# Design review of a minibinder for a Mobiluncus VapC toxin

A phenylalanine on one of the target's strands marks this site, meeting side chains from the binder's third and fourth helices. The target is a VapC family toxin from a type II toxin-antitoxin system of Mobiluncus, possibly a single domain of it, and the binder is a helical protein of 88 residues. All structures and binding outcomes here are predicted by a model, not measured.

Target sequence: MPENLLPNPKGPIYVIDNSFLVDYLVNENRPELPPEPGTWIAPDLLQLEFISALRSLILSGAMTEEESLNLLDDFFGISLFLFPTTKEQLLRCLTLSHRFTVYDAAYVVLAREMNATLVTHDLRLAREAEKLVEVFTGE

Starting binder: MKSYEEFVKEMEKELEELLKEFPDPEKAKEIFKEMASLFEKYGESNMPVTKIYQELVEKFGLSEEDKRYGRRLFIDFFAEYKKWKKEQ

Computed backbone of the complex, before any changes:
Amino acid sequence: MPENLLPNPKGPIYVIDNSFLVDYLVNENRPELPPEPGTWIAPDLLQLEFISALRSLILSGAMTEEESLNLLDDFFGISLFLFPTTKEQLLRCLTLSHRFTVYDAAYVVLAREMNATLVTHDLRLAREAEKLVEVFTGE
Amino acid sequence: MKSYEEFVKEMEKELEELLKEFPDPEKAKEIFKEMASLFEKYGESNMPVTKIYQELVEKFGLSEEDKRYGRRLFIDFFAEYKKWKKEQ
Repeated sequence: MPENLLPNPKGPIYVIDNSFLVDYLVNENRPELPPEPGTWIAPDLLQLEFISALRSLILSGAMTEEESLNLLDDFFGISLFLFPTTKEQLLRCLTLSHRFTVYDAAYVVLAREMNATLVTHDLRLAREAEKLVEVFTGE
Repeated sequence: MKSYEEFVKEMEKELEELLKEFPDPEKAKEIFKEMASLFEKYGESNMPVTKIYQELVEKFGLSEEDKRYGRRLFIDFFAEYKKWKKEQ
């Protein structure tokens, strides 16, 4: 039984996670992108994960609050669709709880549902996720 | 160069099979029309594109299955909209 009942997308769809997003916005040298341009999406959970990373940088002294606010503006300036996680998606996250944290599962479920490639720099996530969806790590 | 109206008519044809997959295909056509209207209204504004999708969900009271097809409809339309806009 097909896991995804949707037709093939019009162009590539990429689900980005926080590990990629932080490298994309914070690194002076941009990370390697998938070779084909496409549409970037993510669960809206990404917003809190990104803020949590900025908070850690502030507490460590690596970043000022003013710098973090500028990065937040940059985040809202990228062409990225954020989707609320639905009840159906949450139920699917629970069914994957033996393989992923529920936070990681949210990205995998969205990628599987949309026939998208998961873009992540978290190699542990990538190795488990590639069993279910296409994954791009830049390596 | 295509007008937006011509672009939307082409997109309805190109996405016809996806629109037919909705639980209620006639409702799906109304959702498509409203989506196209919102993209025209909000185009490349500073408002997050995610808000357009949330307005569609709220206006039509989308079921869980409708949301799945609705997200894909929205993503595919947006991808082509960006190409069309770039060509203008």

That phenylalanine is the target's Phe81. Substitutions are always in the binder, and each trial is built on and compared with the reference, the best design so far.

Trial 1. D76E ranks lower than the starting design. Asp76, on binder helix 4, rests against target Lys10 and hydrogen bonds to its backbone, whereas the glutamate variant cannot be placed reliably. Since the charge is unchanged, side-chain length probably matters.

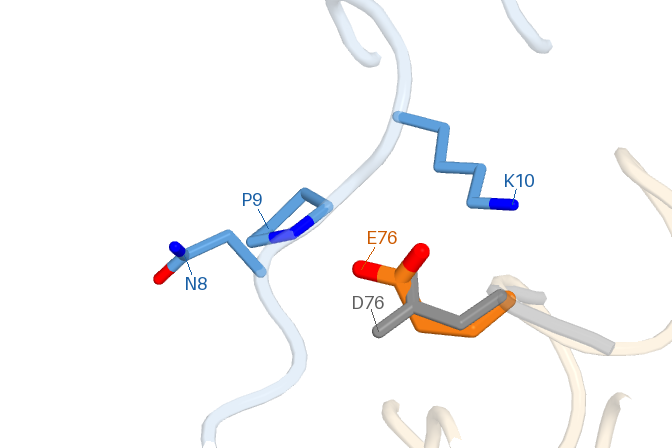
D76E is shown with the old side chain in gray, the new one in orange, and target Asn8, Pro9 and Lys10 in blue. The close-ups each come from a single predicted structure, whose polar contacts are dashed; the text follows the consensus of the predictions, so the two can differ.

Trial 2. R68E/D76Y/A79G is disfavored by the calculation. On helix 4, Arg68 lies against target Glu113, Asp76 holds target Lys10, and Ala79 grazes target Thr39. The variant has no dependable pose. Placing an acid near Glu113 may contribute, but the substitutions cannot be separated.

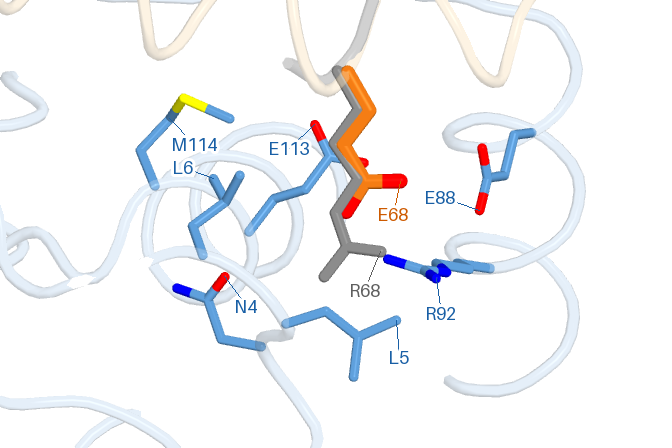
R68E is overlaid on the earlier pose, near target Leu6, Glu113 and Met114.

Trial 3. Q54N leaves predicted affinity about the same. Either amide on helix 3 only brushes target Pro84, and the starting design remains the reference.

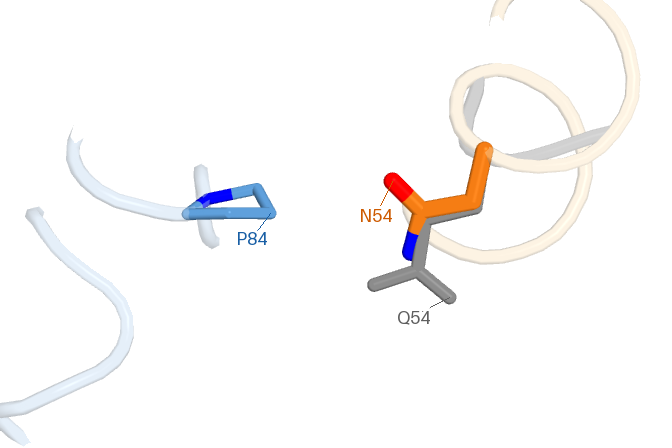
Q54N appears beside target Pro84.

Trial 4. With I75F, predicted affinity falls sharply. Ile75 on helix 4 nestles among target Ile13, Thr39, Ile41, Phe81 and Phe83. The model cannot settle the variant on the target, suggesting that a rigid ring is too bulky for this largely nonpolar patch.

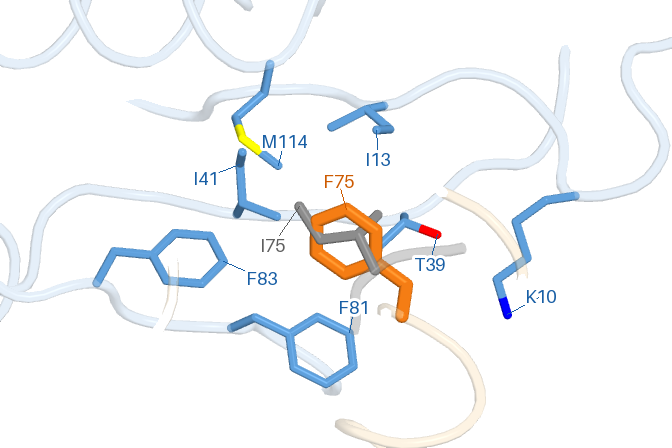
I75F is shown among target Ile13, Thr39, Ile41, Phe81 and Phe83.

Trial 5. E21L/R68K/R71K improves the modelled interface and becomes the reference. On helix 1, Leu21 lightly meets target Pro7, where glutamate had no lasting contact. On helix 4, position 68 moves from target Glu113 to Asn4, while Lys71 keeps arginine's packing against target Phe83 and Met114 and its salt bridge to Glu113. Binder Leu15 leaves target Lys10, and binder Glu64 loses its hydrogen bond to target Thr86. These contacts do not clearly explain the gain.

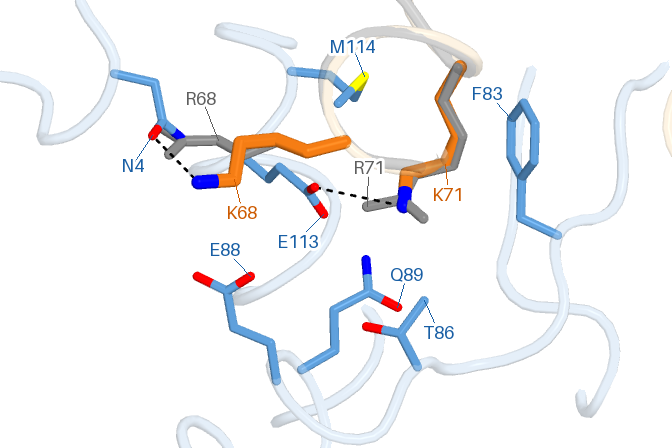
R71K and R68K are shown with target Asn4, Phe83, Glu113 and Met114.

Trial 6. T50S makes binding less likely, by the model. Thr50 on helix 3 hydrogen bonds to the backbone of target Leu82, while serine merely leans on that residue and Phe81. In this setting, threonine's methyl group may help orient the hydroxyl.

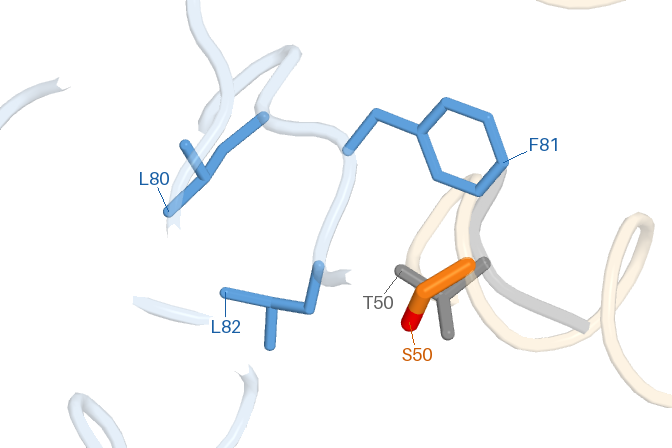
T50S sits beside target Leu80, Phe81 and Leu82.

Trial 7. Under V49S/T50S/Y53F, all on helix 3, the modelled interface deteriorates. Ser49 keeps valine's contact with target Phe81 and takes over the bond to the Leu82 backbone. Ser50 and Phe53 both meet target Pro84, the ring having left Phe83. Helix 4 gains some packing, but its Arg72 loses a hydrogen bond to the backbone of target Asn8, which may be part of the cost.

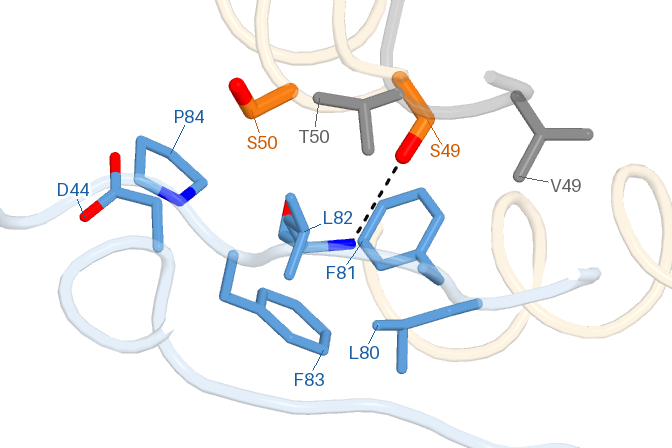
T50S and V49S are shown along target Leu80 through Pro84.

Trial 8. T50I lowers predicted affinity, and no trustworthy complex emerges. Isoleucine is branched like threonine but lacks the hydroxyl that can bond to target Leu82, so branching alone seems insufficient.

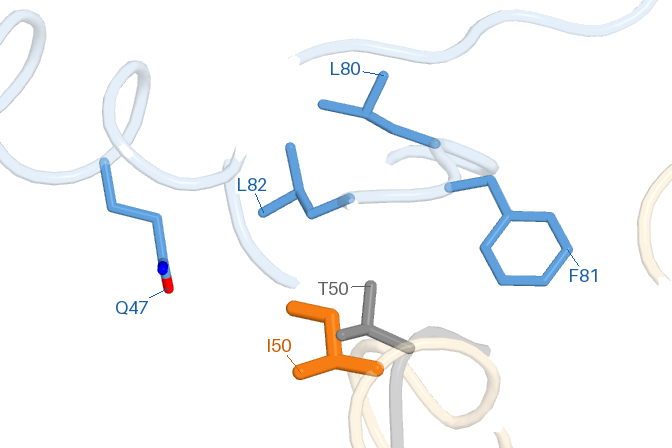
T50I appears with target Gln47, Leu80, Phe81 and Leu82.

Trial 9. The calculation strongly disfavors R72N. From helix 4, Arg72 lies across target Leu6, Pro9 and Met114 and hydrogen bonds to the backbone of Pro7 and Asn8. The variant has no reliable placement, plausibly because asparagine is too short to reach those loop carbonyls.

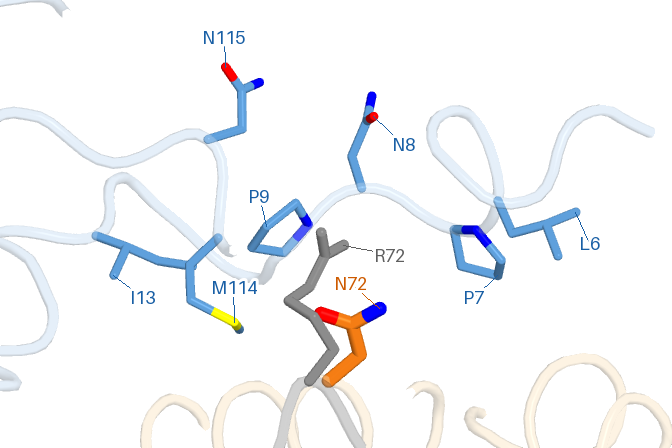
R72N is shown with target Leu6 through Pro9 and Met114.

Trial 10. V49G/K71F/R72I/E80R ranks far lower, with its pose unresolved. It replaces Val49 at target Phe81, Lys71 at target Glu113, Arg72 at the target loop and Glu80 at target Lys10. Losing Arg72 could suffice, judging from trial 9, though the others may contribute.

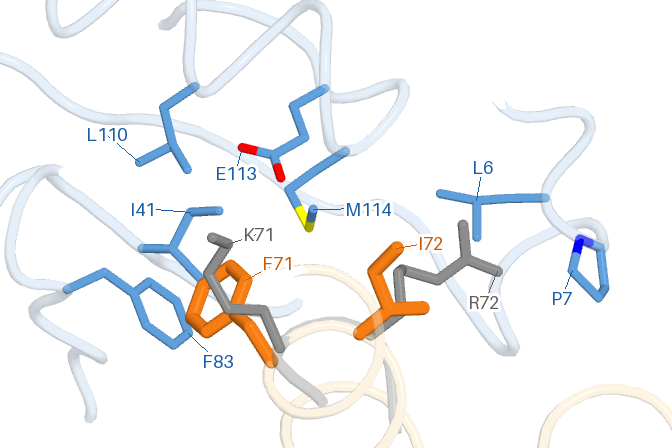
R72I and K71F are overlaid on the earlier pose, near target Leu6, Pro7, Phe83 and Glu113.

Trial 11. Predicted affinity falls steeply with E14F/V49F/Y53F/E80R. In the reference, binder Glu14 on helix 1 forms a salt bridge with target Lys10, which binder Glu80 also touches, while Val49 and Tyr53 cover target Phe81 and Phe83. The variant cannot be positioned with confidence, and removing acids near the lysine is one possible cause.

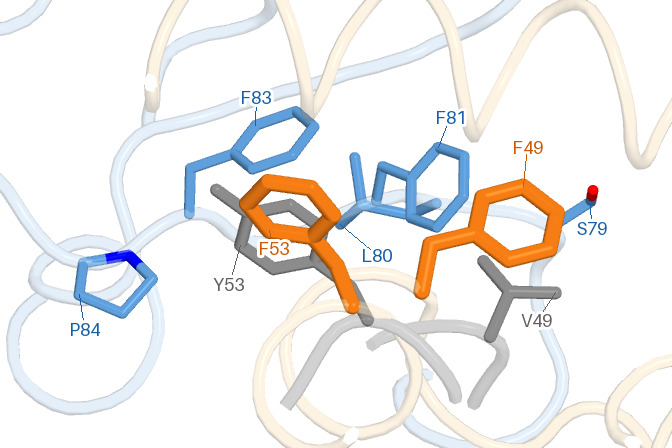
V49F and Y53F are laid onto the earlier pose beside target Phe81, Phe83 and Pro84.

Trial 12. E14Y/E17L/K83Y is much less likely to bind, by the model, which finds no convincing arrangement. Binder Glu17 and Lys83 only skim target Pro7 and Lys10, respectively. Suspicion therefore falls on losing the Glu14 salt bridge, although that change is not isolated.

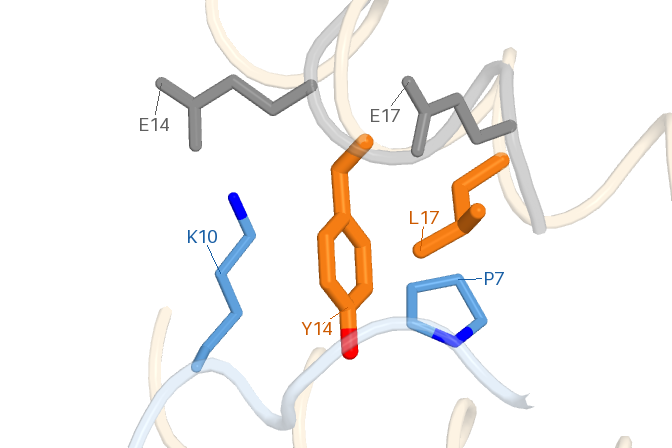
E17L and E14Y are overlaid on the earlier pose with target Pro7 and Lys10.

Trial 13. With V49S/T50S/Y53F/F74M, predicted affinity rises greatly, and this design becomes the reference. Met74 on helix 4 meets target Phe81, as phenylalanine did. Ser49 has no stable contact, Ser50 lies against target Leu82 and Pro84, and Phe53 shifts to Pro84. Target Phe81 gains binder Phe39 and loses binder Ile75, while binder Met47 and Leu21 reach target Phe75 and Leu6, respectively. Only F74M distinguishes this from trial 7, so it makes the difference in this background, perhaps because a flexible chain lets the helices repack around Phe81.

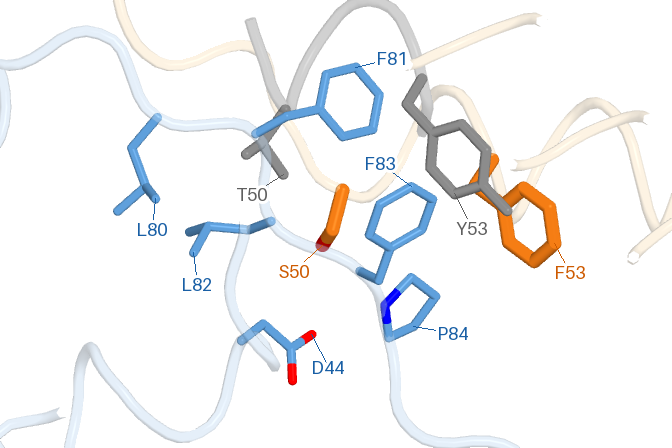
T50S and Y53F are shown with target Asp44 and Leu80 through Pro84.

Trial 14. P48K is favored by the calculation and is carried forward. Pro48 on helix 3 touches target Phe81, whereas lysine has no steady partner. Nearby, binder Asn46 exchanges its hydrogen bond to the backbone of target Gly77 for bonds to those of Phe75 and Phe76, and binder Met47 leaves Phe75. Removing proline may free the local backbone to make this adjustment.

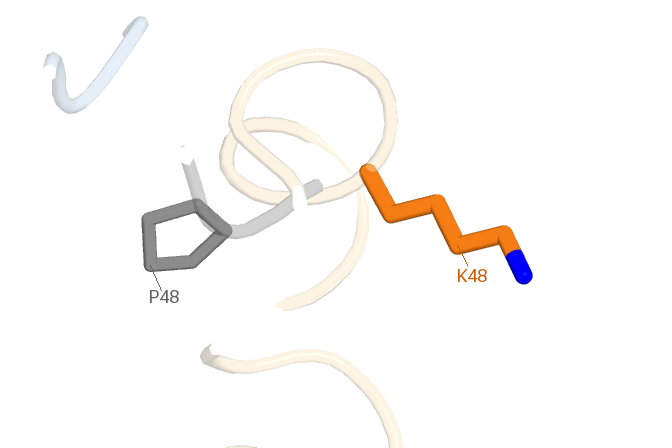
P48K is shown with the old binder laid onto the new pose and no target residue close enough to draw.

Trial 15. S50Y ranks lower. Tyrosine retains serine's main-chain hydrogen bond with target Leu82, bonds to Asp44 and lies against Phe83 and Pro84. However, binder Ile52, Phe53 and Phe78 lose touch with target Phe81, Thr86 and Thr39, respectively. The large ring may gain its contacts by displacing others.

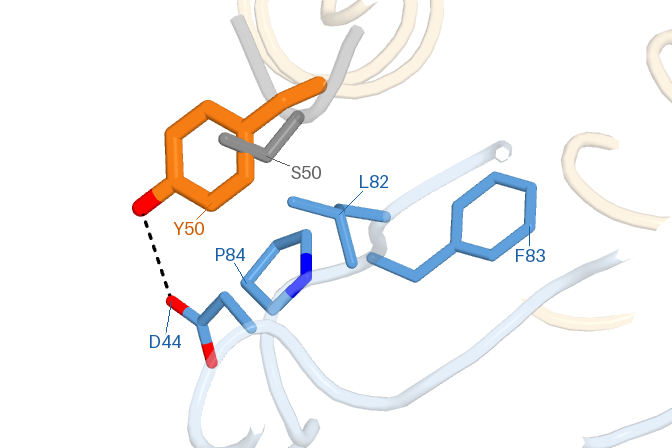
S50Y appears among target Asp44, Leu82, Phe83 and Pro84.

Trial 16. The modelled interface deteriorates badly with D76K. Lysine keeps aspartate's contact with target Pro9 but loses both the packing and the backbone bond at Lys10, and helix 3 sheds contacts with target Leu80, Phe81 and Phe83. Charge repulsion may contribute, while trial 1 suggests that aspartate's short reach also matters.

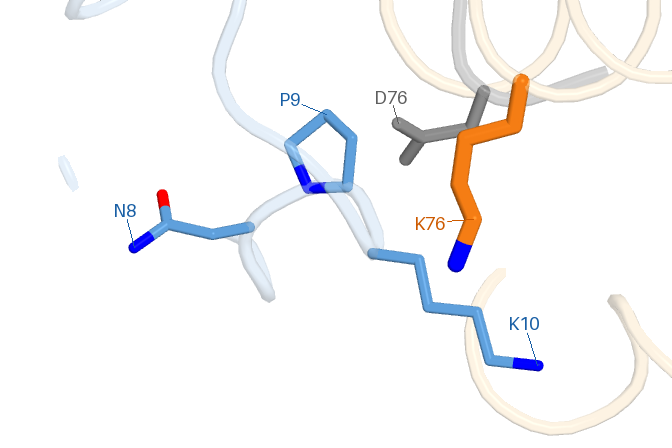
D76K is shown beside target Asn8, Pro9 and Lys10.

Trial 17. E14M/I75A/F78N/A79R is heavily disfavored by the calculation, which yields no secure pose. It removes the Glu14 salt bridge, shrinks Ile75 in its nonpolar patch, and replaces the Phe78 ring lying on target Thr39, Ser79, Leu80 and Phe81. Ala79 makes only glancing contact. Lost hydrophobic packing is a likely factor, but no single substitution can be blamed.

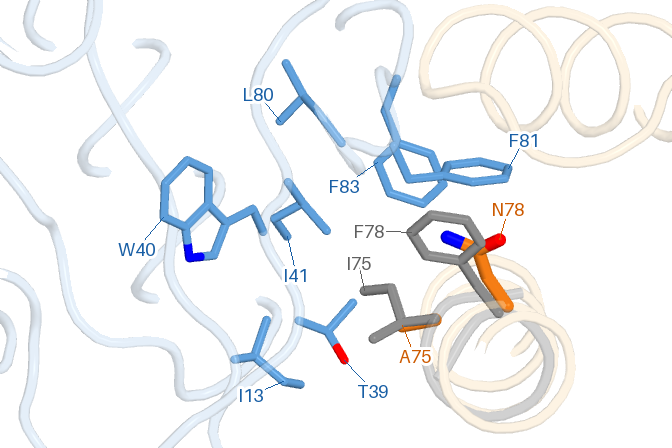
I75A and F78N are overlaid on the earlier pose, near target Ile13, Thr39, Ile41 and Phe81.

Trial 18. E64R ranks about level, and the reference stays. Glu64 on helix 4 bonds to the backbone of target Glu88 despite their like charges. Arginine keeps only the packing there, while binder Lys67 gains a salt bridge to Glu88 and binder Lys68 leaves target Glu113. These changes may cancel.

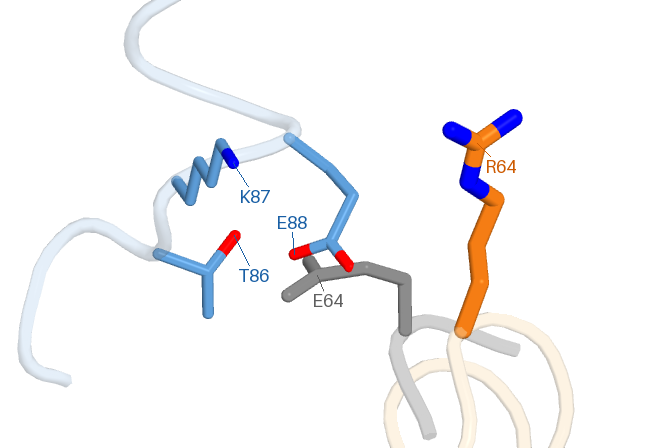
E64R appears with target Thr86, Lys87 and Glu88.

Trial 19. L18R/L21F/F39Y brings a large fall in predicted affinity. Leu18 on helix 1 rests on target Pro7, whereas arginine scarcely reaches target Leu5. Binder positions 21 and 39 keep their target partners, Leu6 and Phe81. Despite some new contacts, binder Arg72 and Asn46 lose bonds to the backbones of target Asn8 and Phe76. Losing the nonpolar contact at Pro7 may matter, but it is not tested alone.

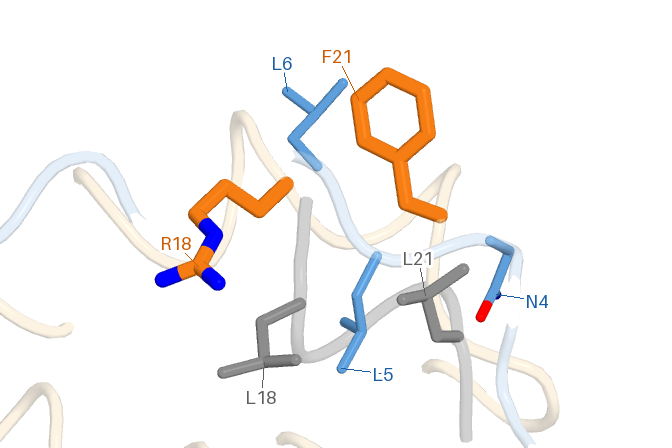
L21F and L18R are shown near target Asn4, Leu5 and Leu6, with the old binder laid onto the new pose.

The best design comes from trial 14 and carries E21L/P48K/V49S/T50S/Y53F/R68K/R71K/F74M. It ranks far higher than the start, and its interface is predicted with confidence.

Final binder: MKSYEEFVKEMEKELEELLKLFPDPEKAKEIFKEMASLFEKYGESNMKSSKIFQELVEKFGLSEEDKKYGKRLMIDFFAEYKKWKKEQ

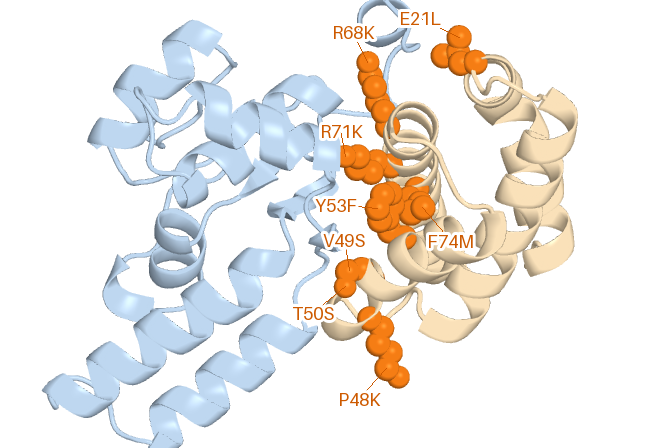
The final complex shows the target in pale blue and the binder in pale orange, with side chains that differ from the start as orange spheres.

The predictions favor a binder that combines backbone hydrogen bonds with well-fitted nonpolar packing. The clearest preferences lie on helix 4: a long hydrogen-bond donor at Arg72 and a short acid at Asp76 for the target's Pro7 to Lys10 loop, and a branched aliphatic at Ile75 for the neighboring strands. Combined substitutions give weaker support to an acid at Glu14, a nonpolar Leu18, an aromatic Phe78 and a positive charge at binder position 71 facing target Glu113.

Around target Phe81, the model favors a flexible Met74 together with Ser49, Ser50 and Phe53, and lysine over proline at binder position 48, with Asn46 bonding to the target backbone. It disfavors bulky residues at binder position 50, phenylalanine at 75, a shortened side chain at 72, and a longer or positive one at 76.